# Reading a nanobody interface, mutation by mutation

The target, a bacterial MIP18 family-like domain-containing protein: MRTEEEVIEILQMIIDPEVAMDIWTLGLVRKINIIDEKNICFVITYTSQMCPAGPAIQEAIRNEMLNIGFEHATIEVTFDPPWTMPEALKTMMGL

The starting nanobody: QVQLQESGGGLVQTGGSLRLSCKASGRDLSNYIVAWSRQAPGKQREFVASIALRVGTTYYSGSVKGRFTVSRDNAKETVYLQMNDLKPEDSAVYYCAALDVSGRDIKDDEDVYWGRGTQVTVSS

The site included the target's early helix around E9, Q12 and M13, a stretch from I15 to T25, and the late helix holding A88, T91 and M92. The binder met the first two regions mainly with CDR2, and the late helix with CDR3 and framework residues F47 and W114. CDR3 also reached target E4 and W24. Numbering is sequential along each chain, not an antibody scheme.

All structures and outcomes here came from computation, and none from an assay. Each design was compared with the working design, meaning the best up to that point, and mutations were carried forward only where stated.

## 1. Positions 57 and 112

With T to S at position 57 and V to F at position 112, predicted affinity was lower than for the starting design. Binder T57 in CDR2 had only grazed target Q12, M13 and I15, while V112 in CDR3 had packed on A88 and M92. The mutant could not be placed reliably. A ring may have crowded the late helix, but neither mutation was tested alone.

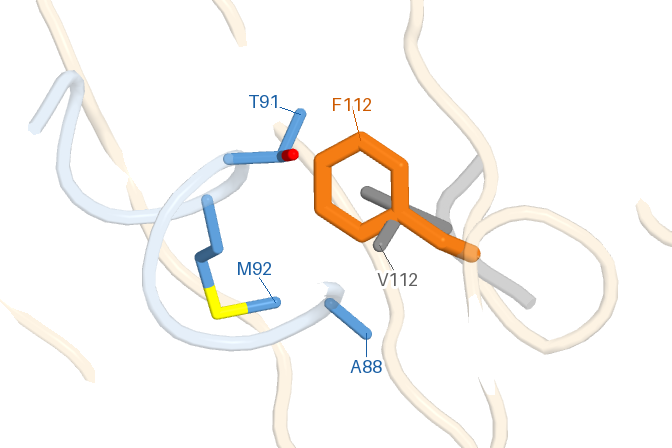
V to F at position 112 near target A88, T91 and M92, with the old side chain gray, the new one orange and target residues blue. Dashes in these pictures mark polar contacts in a single prediction; only those that persist from model to model count as bonds in the text.

## 2. Position 108

D to I at position 108 was a predicted setback. This CDR3 aspartate had only brushed target E87 and A88, and the isoleucine version had no dependable pose. Such faint contacts do not explain the loss; the aspartate may have helped shape the loop.

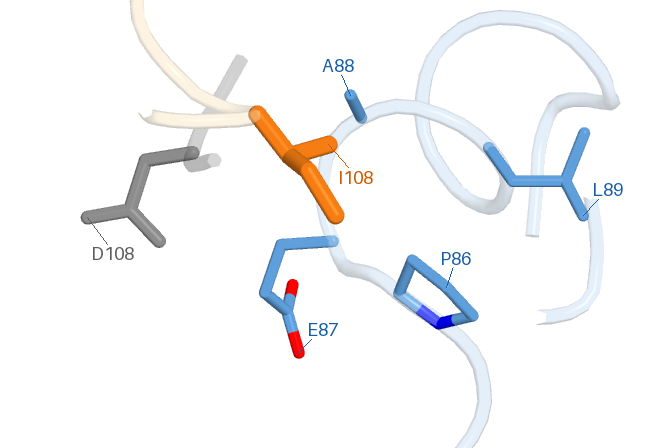
D to I at position 108, laid onto the earlier pose near target E87 and A88.

## 3. Positions 33 and 54

For the binder carrying I to N at position 33 and R to I at position 54, modelled association was disfavored. I33 in CDR1 had lain at the edge of target M92, and R54 in CDR2 had packed on E9 and formed a salt bridge with it. No trustworthy complex emerged. Isoleucine cannot pair with an acid, though the polar residue at 33 may also have mattered.

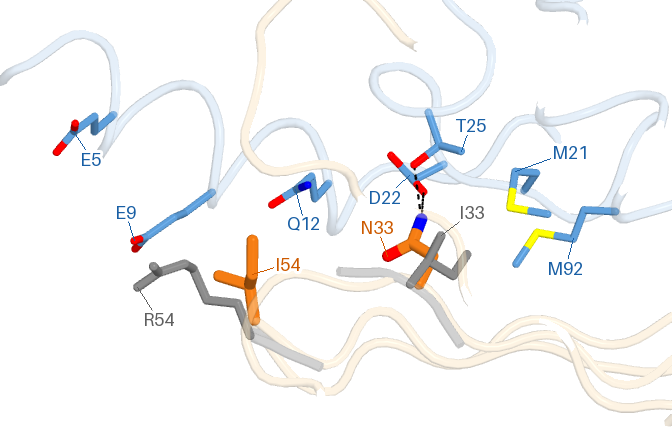
R to I at position 54 and I to N at position 33, with target E9, M21 and M92.

## 4. Positions 104 and 108

R to T at position 104 with D to P at position 108 gave lower predicted affinity. Binder R104 had formed a salt bridge with target E4 and lain against W24, whereas D108 had made little contact. The new binding mode was uncertain. Threonine lacks arginine's reach and charge, and proline restricts the backbone, so either could have unsettled CDR3.

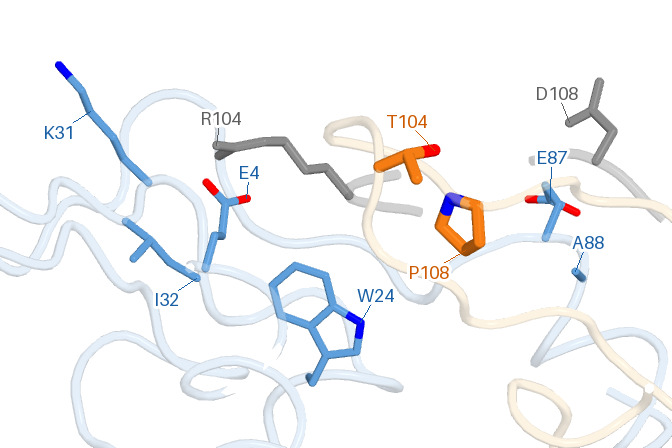
R to T at position 104 and D to P at position 108, laid onto the earlier pose near target E4, W24 and E87.

## 5. Positions 55 and 101

V to L at both positions 55 and 101 was likely a step backward in the model. Binder V55 had packed on target E9 and M13, and the backbone of V101 had hydrogen-bonded to W24. The mutant found no convincing placement. Leucine keeps valine's hydrophobicity but branches farther from the backbone, so shape may have been the problem at either position.

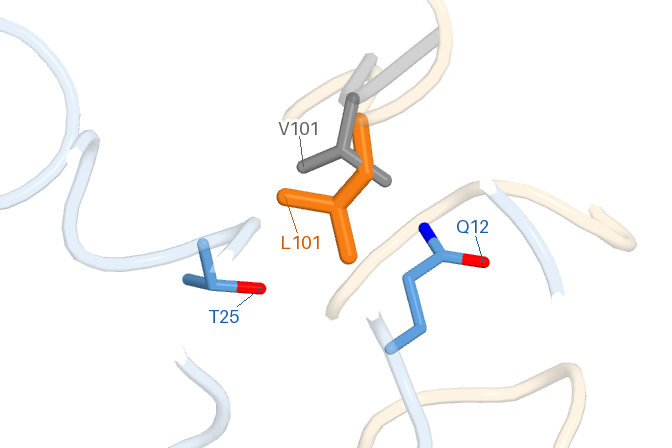
V to L at position 101, near target Q12 and T25.

## 6. Positions 33 and 54

With I to P at position 33 and R to E at position 54, computed association was less favorable than for the working design. No reliable pose showed what replaced the light touch of binder I33 on target M92 or the salt bridge from R54 to E9. Glutamate would face a like charge, and proline could distort CDR1. As in design 3, the two effects could not be separated.

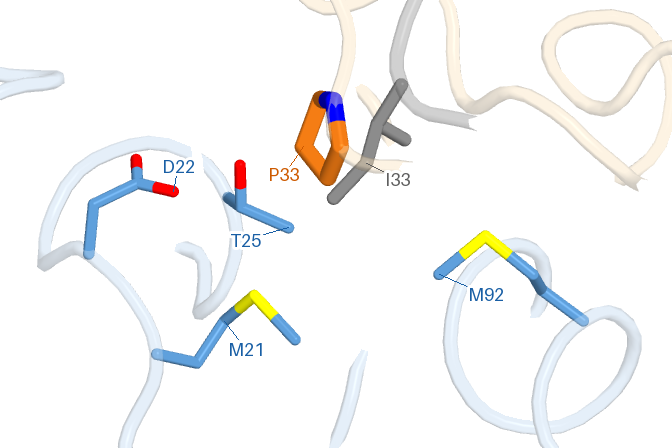
I to P at position 33, near target M21, T25 and M92.

## 7. Position 99

L to Y at position 99 lowered predicted affinity. This CDR3 leucine had packed on target A88 and M92, and with tyrosine the complex was poorly defined. That nonpolar patch probably suited a flexible aliphatic side chain better than a broad ring with a polar tip.

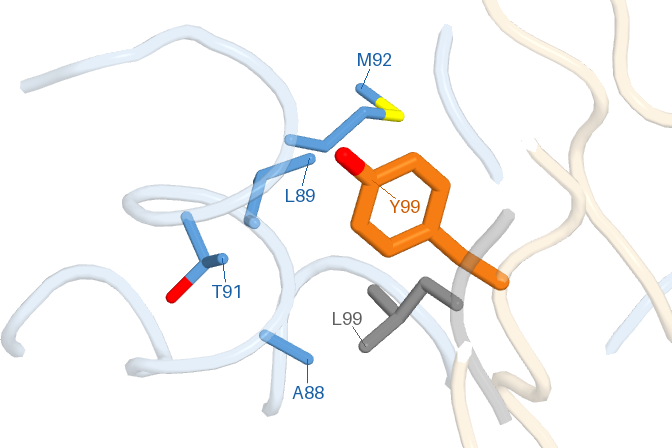
L to Y at position 99, near target A88, L89 and M92.

## 8. Position 59

Y to F at position 59 was a predicted improvement and entered the working design. The CDR2 tyrosine had packed on target I15, A20, M21 and D22, hydrogen-bonding to the side chain and backbone of D22. Phenylalanine kept the packing on I15, A20 and M21 but gave up the D22 contacts.

Elsewhere, binder A35 gained packing on target M92, V112 reached T91, and framework R45 bonded to the T91 backbone, while K107 lost its backbone bond to A88. A buried hydroxyl must repay the cost of leaving water. Perhaps this one had not, or its removal let the binder settle differently.

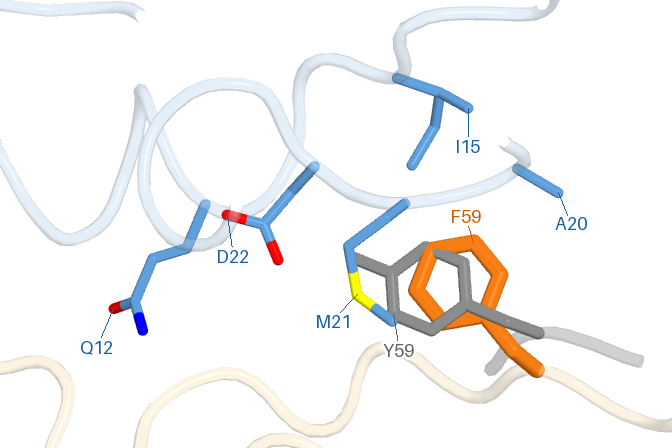
Y to F at position 59, with target I15, A20, M21 and D22.

## 9. Positions 35 and 99

For the binder carrying A to I at position 35 and L to E at position 99, modelled association was strongly disfavored. Both original residues had packed on target M92, and L99 also on A88. The mutant had no credible pose. Extra bulk at 35 and a charge against a nonpolar patch at 99 were both plausible causes.

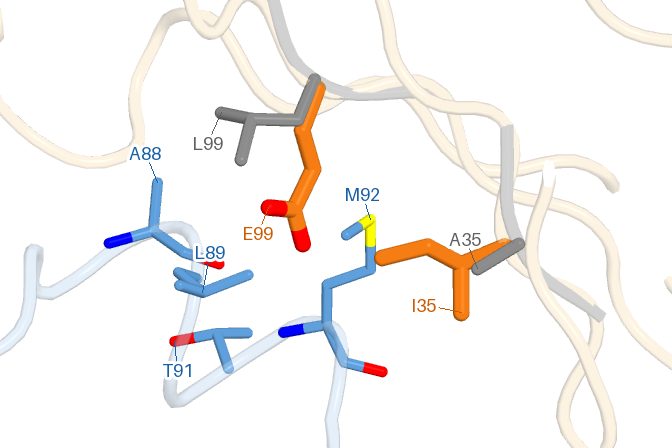
L to E at position 99 and A to I at position 35, laid onto the earlier pose near target A88 and M92.

## 10. Position 112

V to N at position 112 made predicted affinity far lower. Binder V112 had rested on target A88 and T91, and the asparagine version could not be docked with confidence. An amide probably found no good partners there. Taken cautiously with design 1, this suggested a need for a compact, nonpolar side chain.

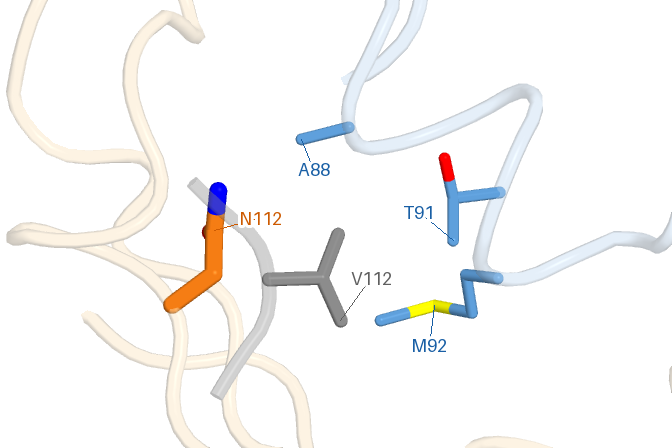
V to N at position 112, near target A88, T91 and M92.

## 11. Positions 106 and 107

I to V at position 106 with K to P at position 107 was a computed setback. In CDR3, I106 had made no lasting contact, and K107 had skimmed target E87. Afterward V106 packed on target P86 and P107 on A88, but binder V112 lost its packing on T91. The new contacts did not pay off, perhaps because proline constrained the loop or removed a positive charge near E87.

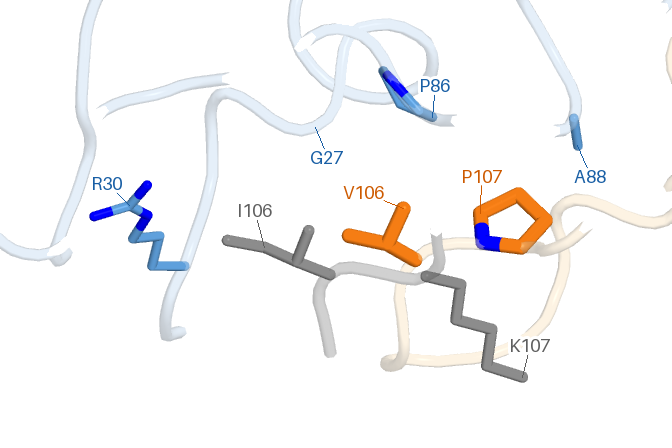
I to V at position 106 and K to P at position 107, with target P86 and A88.

## 12. Positions 50 and 101

With S to F at position 50 and V to F at position 101, predicted association was much less favorable. S50 in CDR2 had scarcely met target M21, while V101 had made its backbone bond to W24. The model offered no dependable arrangement. One or both rings may have been too large for the space.

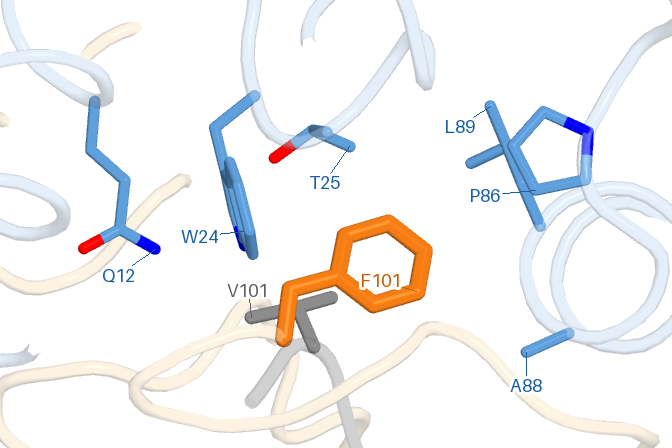
V to F at position 101, near target Q12, W24 and T25.

## 13. Position 101

V to I at position 101 raised predicted affinity, and the mutation was kept. Isoleucine preserved the backbone bond to target W24 and added packing on Q12 and W24, although binder I33, A35 and V112 lost packing on T25, M92 and T91, respectively. Like valine, isoleucine branches next to the backbone, so it may have held the loop's shape while filling more space. Leucine and phenylalanine lack that branch, though both had been tried only alongside other mutations.

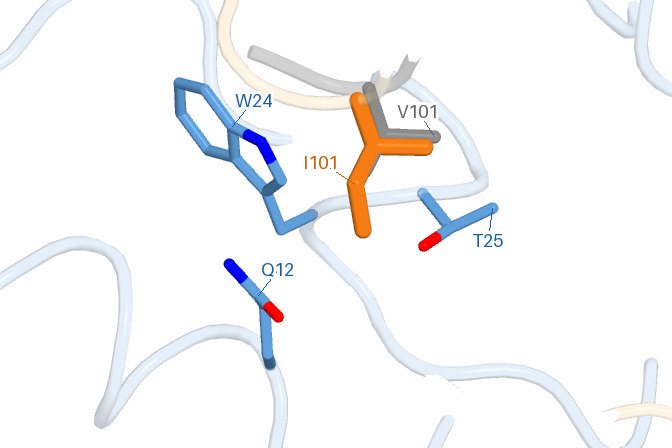
V to I at position 101, with target Q12, W24 and T25.

## 14. Position 35

A to Y at position 35 was a large predicted setback. The binder's alanine now lay just within reach of target M92, and tyrosine left the pose unresolved. Light contact evidently did not imply spare room. Crowding would fit both this result and the isoleucine in design 9.

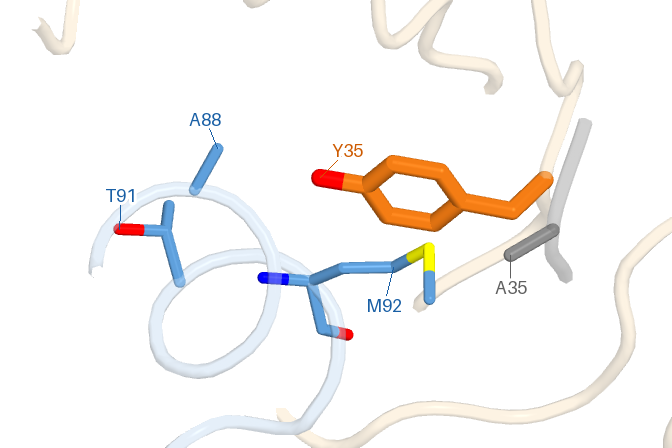
A to Y at position 35, near target A88, T91 and M92.

## 15. Positions 103 and 109

For the binder carrying G to T at position 103 and D to E at position 109, modelled association was favored, and both CDR3 mutations were carried forward. Residue 103 only grazed target W24, before and after. D109 had hydrogen-bonded to target T91 and sat near the like charge of E87, whereas E109 packed on T91.

Binder R45 gained a hydrogen bond to T91, A97 packed on M92, and V112 returned to T91, while I33 lost packing on M92 and I101 on Q12. A closer fit along the late helix may have helped, but neither mutation could be credited alone.

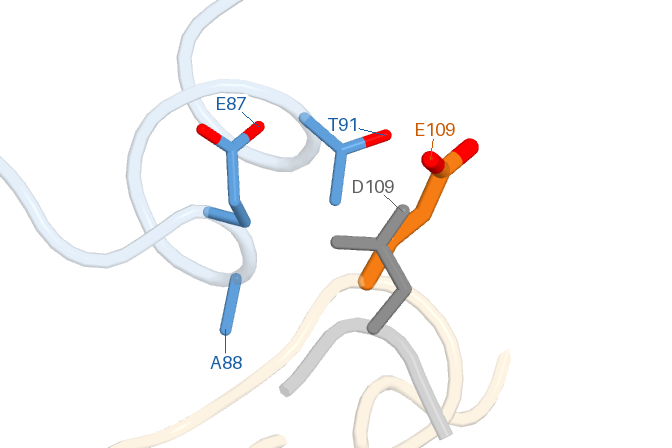
D to E at position 109, with target E87, A88 and T91.

## 16. Positions 97 and 103

A to I at position 97 with T to Y at position 103 gave much lower predicted affinity. In CDR3, Y103 went beyond threonine's light touch, packing on target W24 and bonding to the R30 backbone. Yet I97 hardly reached target M92, on which alanine had packed. Binder A35 gained M92, but I33 lost packing on M21, R45 its bond to T91, and T57 its bond to the Q12 backbone. The added bulk may have shifted the binder, trading local gains for wider losses.

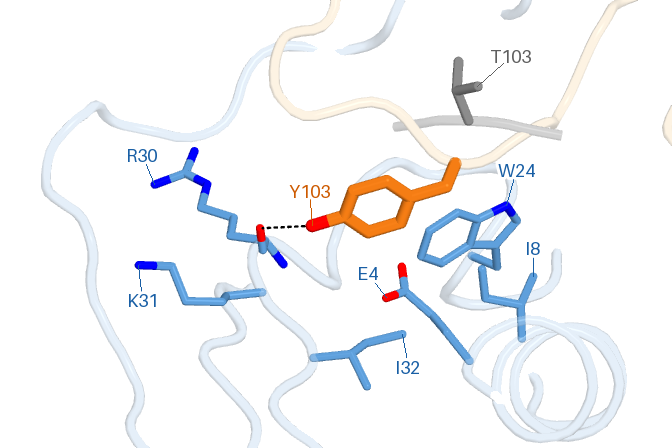
T to Y at position 103, with target W24, R30 and K31.

## 17. Positions 33 and 52

I to F at position 33 with A to V at position 52 was a predicted improvement, and both joined the working design. Binder I33 had packed on target M21, while F33 spanned M21, T25, L89 and M92. In CDR2, V52 packed on target Q12, which alanine had only brushed. Binder A35 also regained M92, and E109 packed on E87. Both larger side chains seemed to fill available space, although their shares of the gain were unknown.

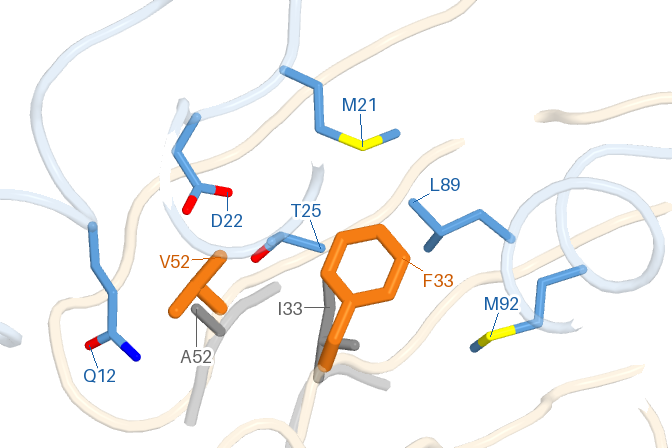
I to F at position 33 and A to V at position 52, with target Q12, M21, T25, L89 and M92.

## 18. Positions 57 and 108

With T to R at position 57 and D to G at position 108, computed association was disfavored. Binder R57 packed on target I15 but lacked threonine's hydrogen bond to the Q12 backbone. G108, like aspartate, made only glancing contact with E87 and A88. Binder F33 gained target M93, while F59 lost the packing on D22 that it had recovered since design 8. The missing bond or a looser CDR3 could have explained the decline.

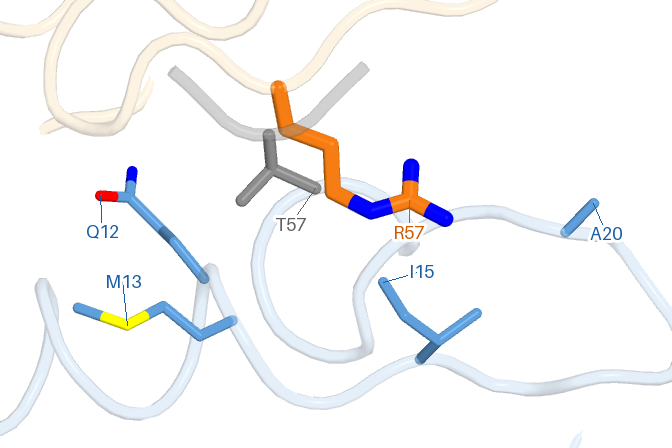
T to R at position 57, with target Q12, M13 and I15.

## What the target wants from a binder

Design 17 was the best overall, with a confidently modelled interface and a far better predicted outcome than the start. Its new residues were F33, V52, F59, T103, E109 and, at position 101, isoleucine.

The final sequence: QVQLQESGGGLVQTGGSLRLSCKASGRDLSNYFVAWSRQAPGKQREFVASIVLRVGTTFYSGSVKGRFTVSRDNAKETVYLQMNDLKPEDSAVYYCAALDISTRDIKDEEDVYWGRGTQVTVSS

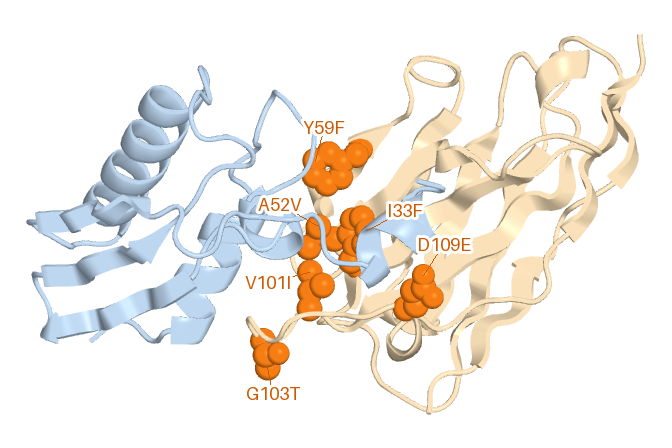
The whole final complex, with the target pale blue, the binder pale orange and the side chains that differ from the start as orange spheres.

The predictions favored a closely fitted nonpolar surface around target A88 and M92: small alanines at binder positions 35 and 97, leucine at 99 and valine at 112, with framework F47 and W114 alongside. Phenylalanine at 33 linked this patch to target M21 and T25. Across the site, they favored a ring without a hydroxyl at 59, and branched aliphatic residues at 52, 55 and 101, against target Q12, M13 and W24.

Polar contacts completed the modelled interface. Binder R54 and R104 paired with target E9 and E4, T57 bonded to the Q12 backbone, and R45 bonded to T91. The backbone of binder K107 again bonded to A88, and also to E87. E109 was tolerated despite ending near the like charge of target E87.

The predictions argued against bulk at 35, and against polar or aromatic replacements at 99 and 112. They also favored keeping D108, despite its faint contacts. With less certainty, since the evidence came from paired mutations, they discouraged removing R54 or R104, replacing T57, adding prolines to the loops, or placing large side chains at 50, 97 and 103.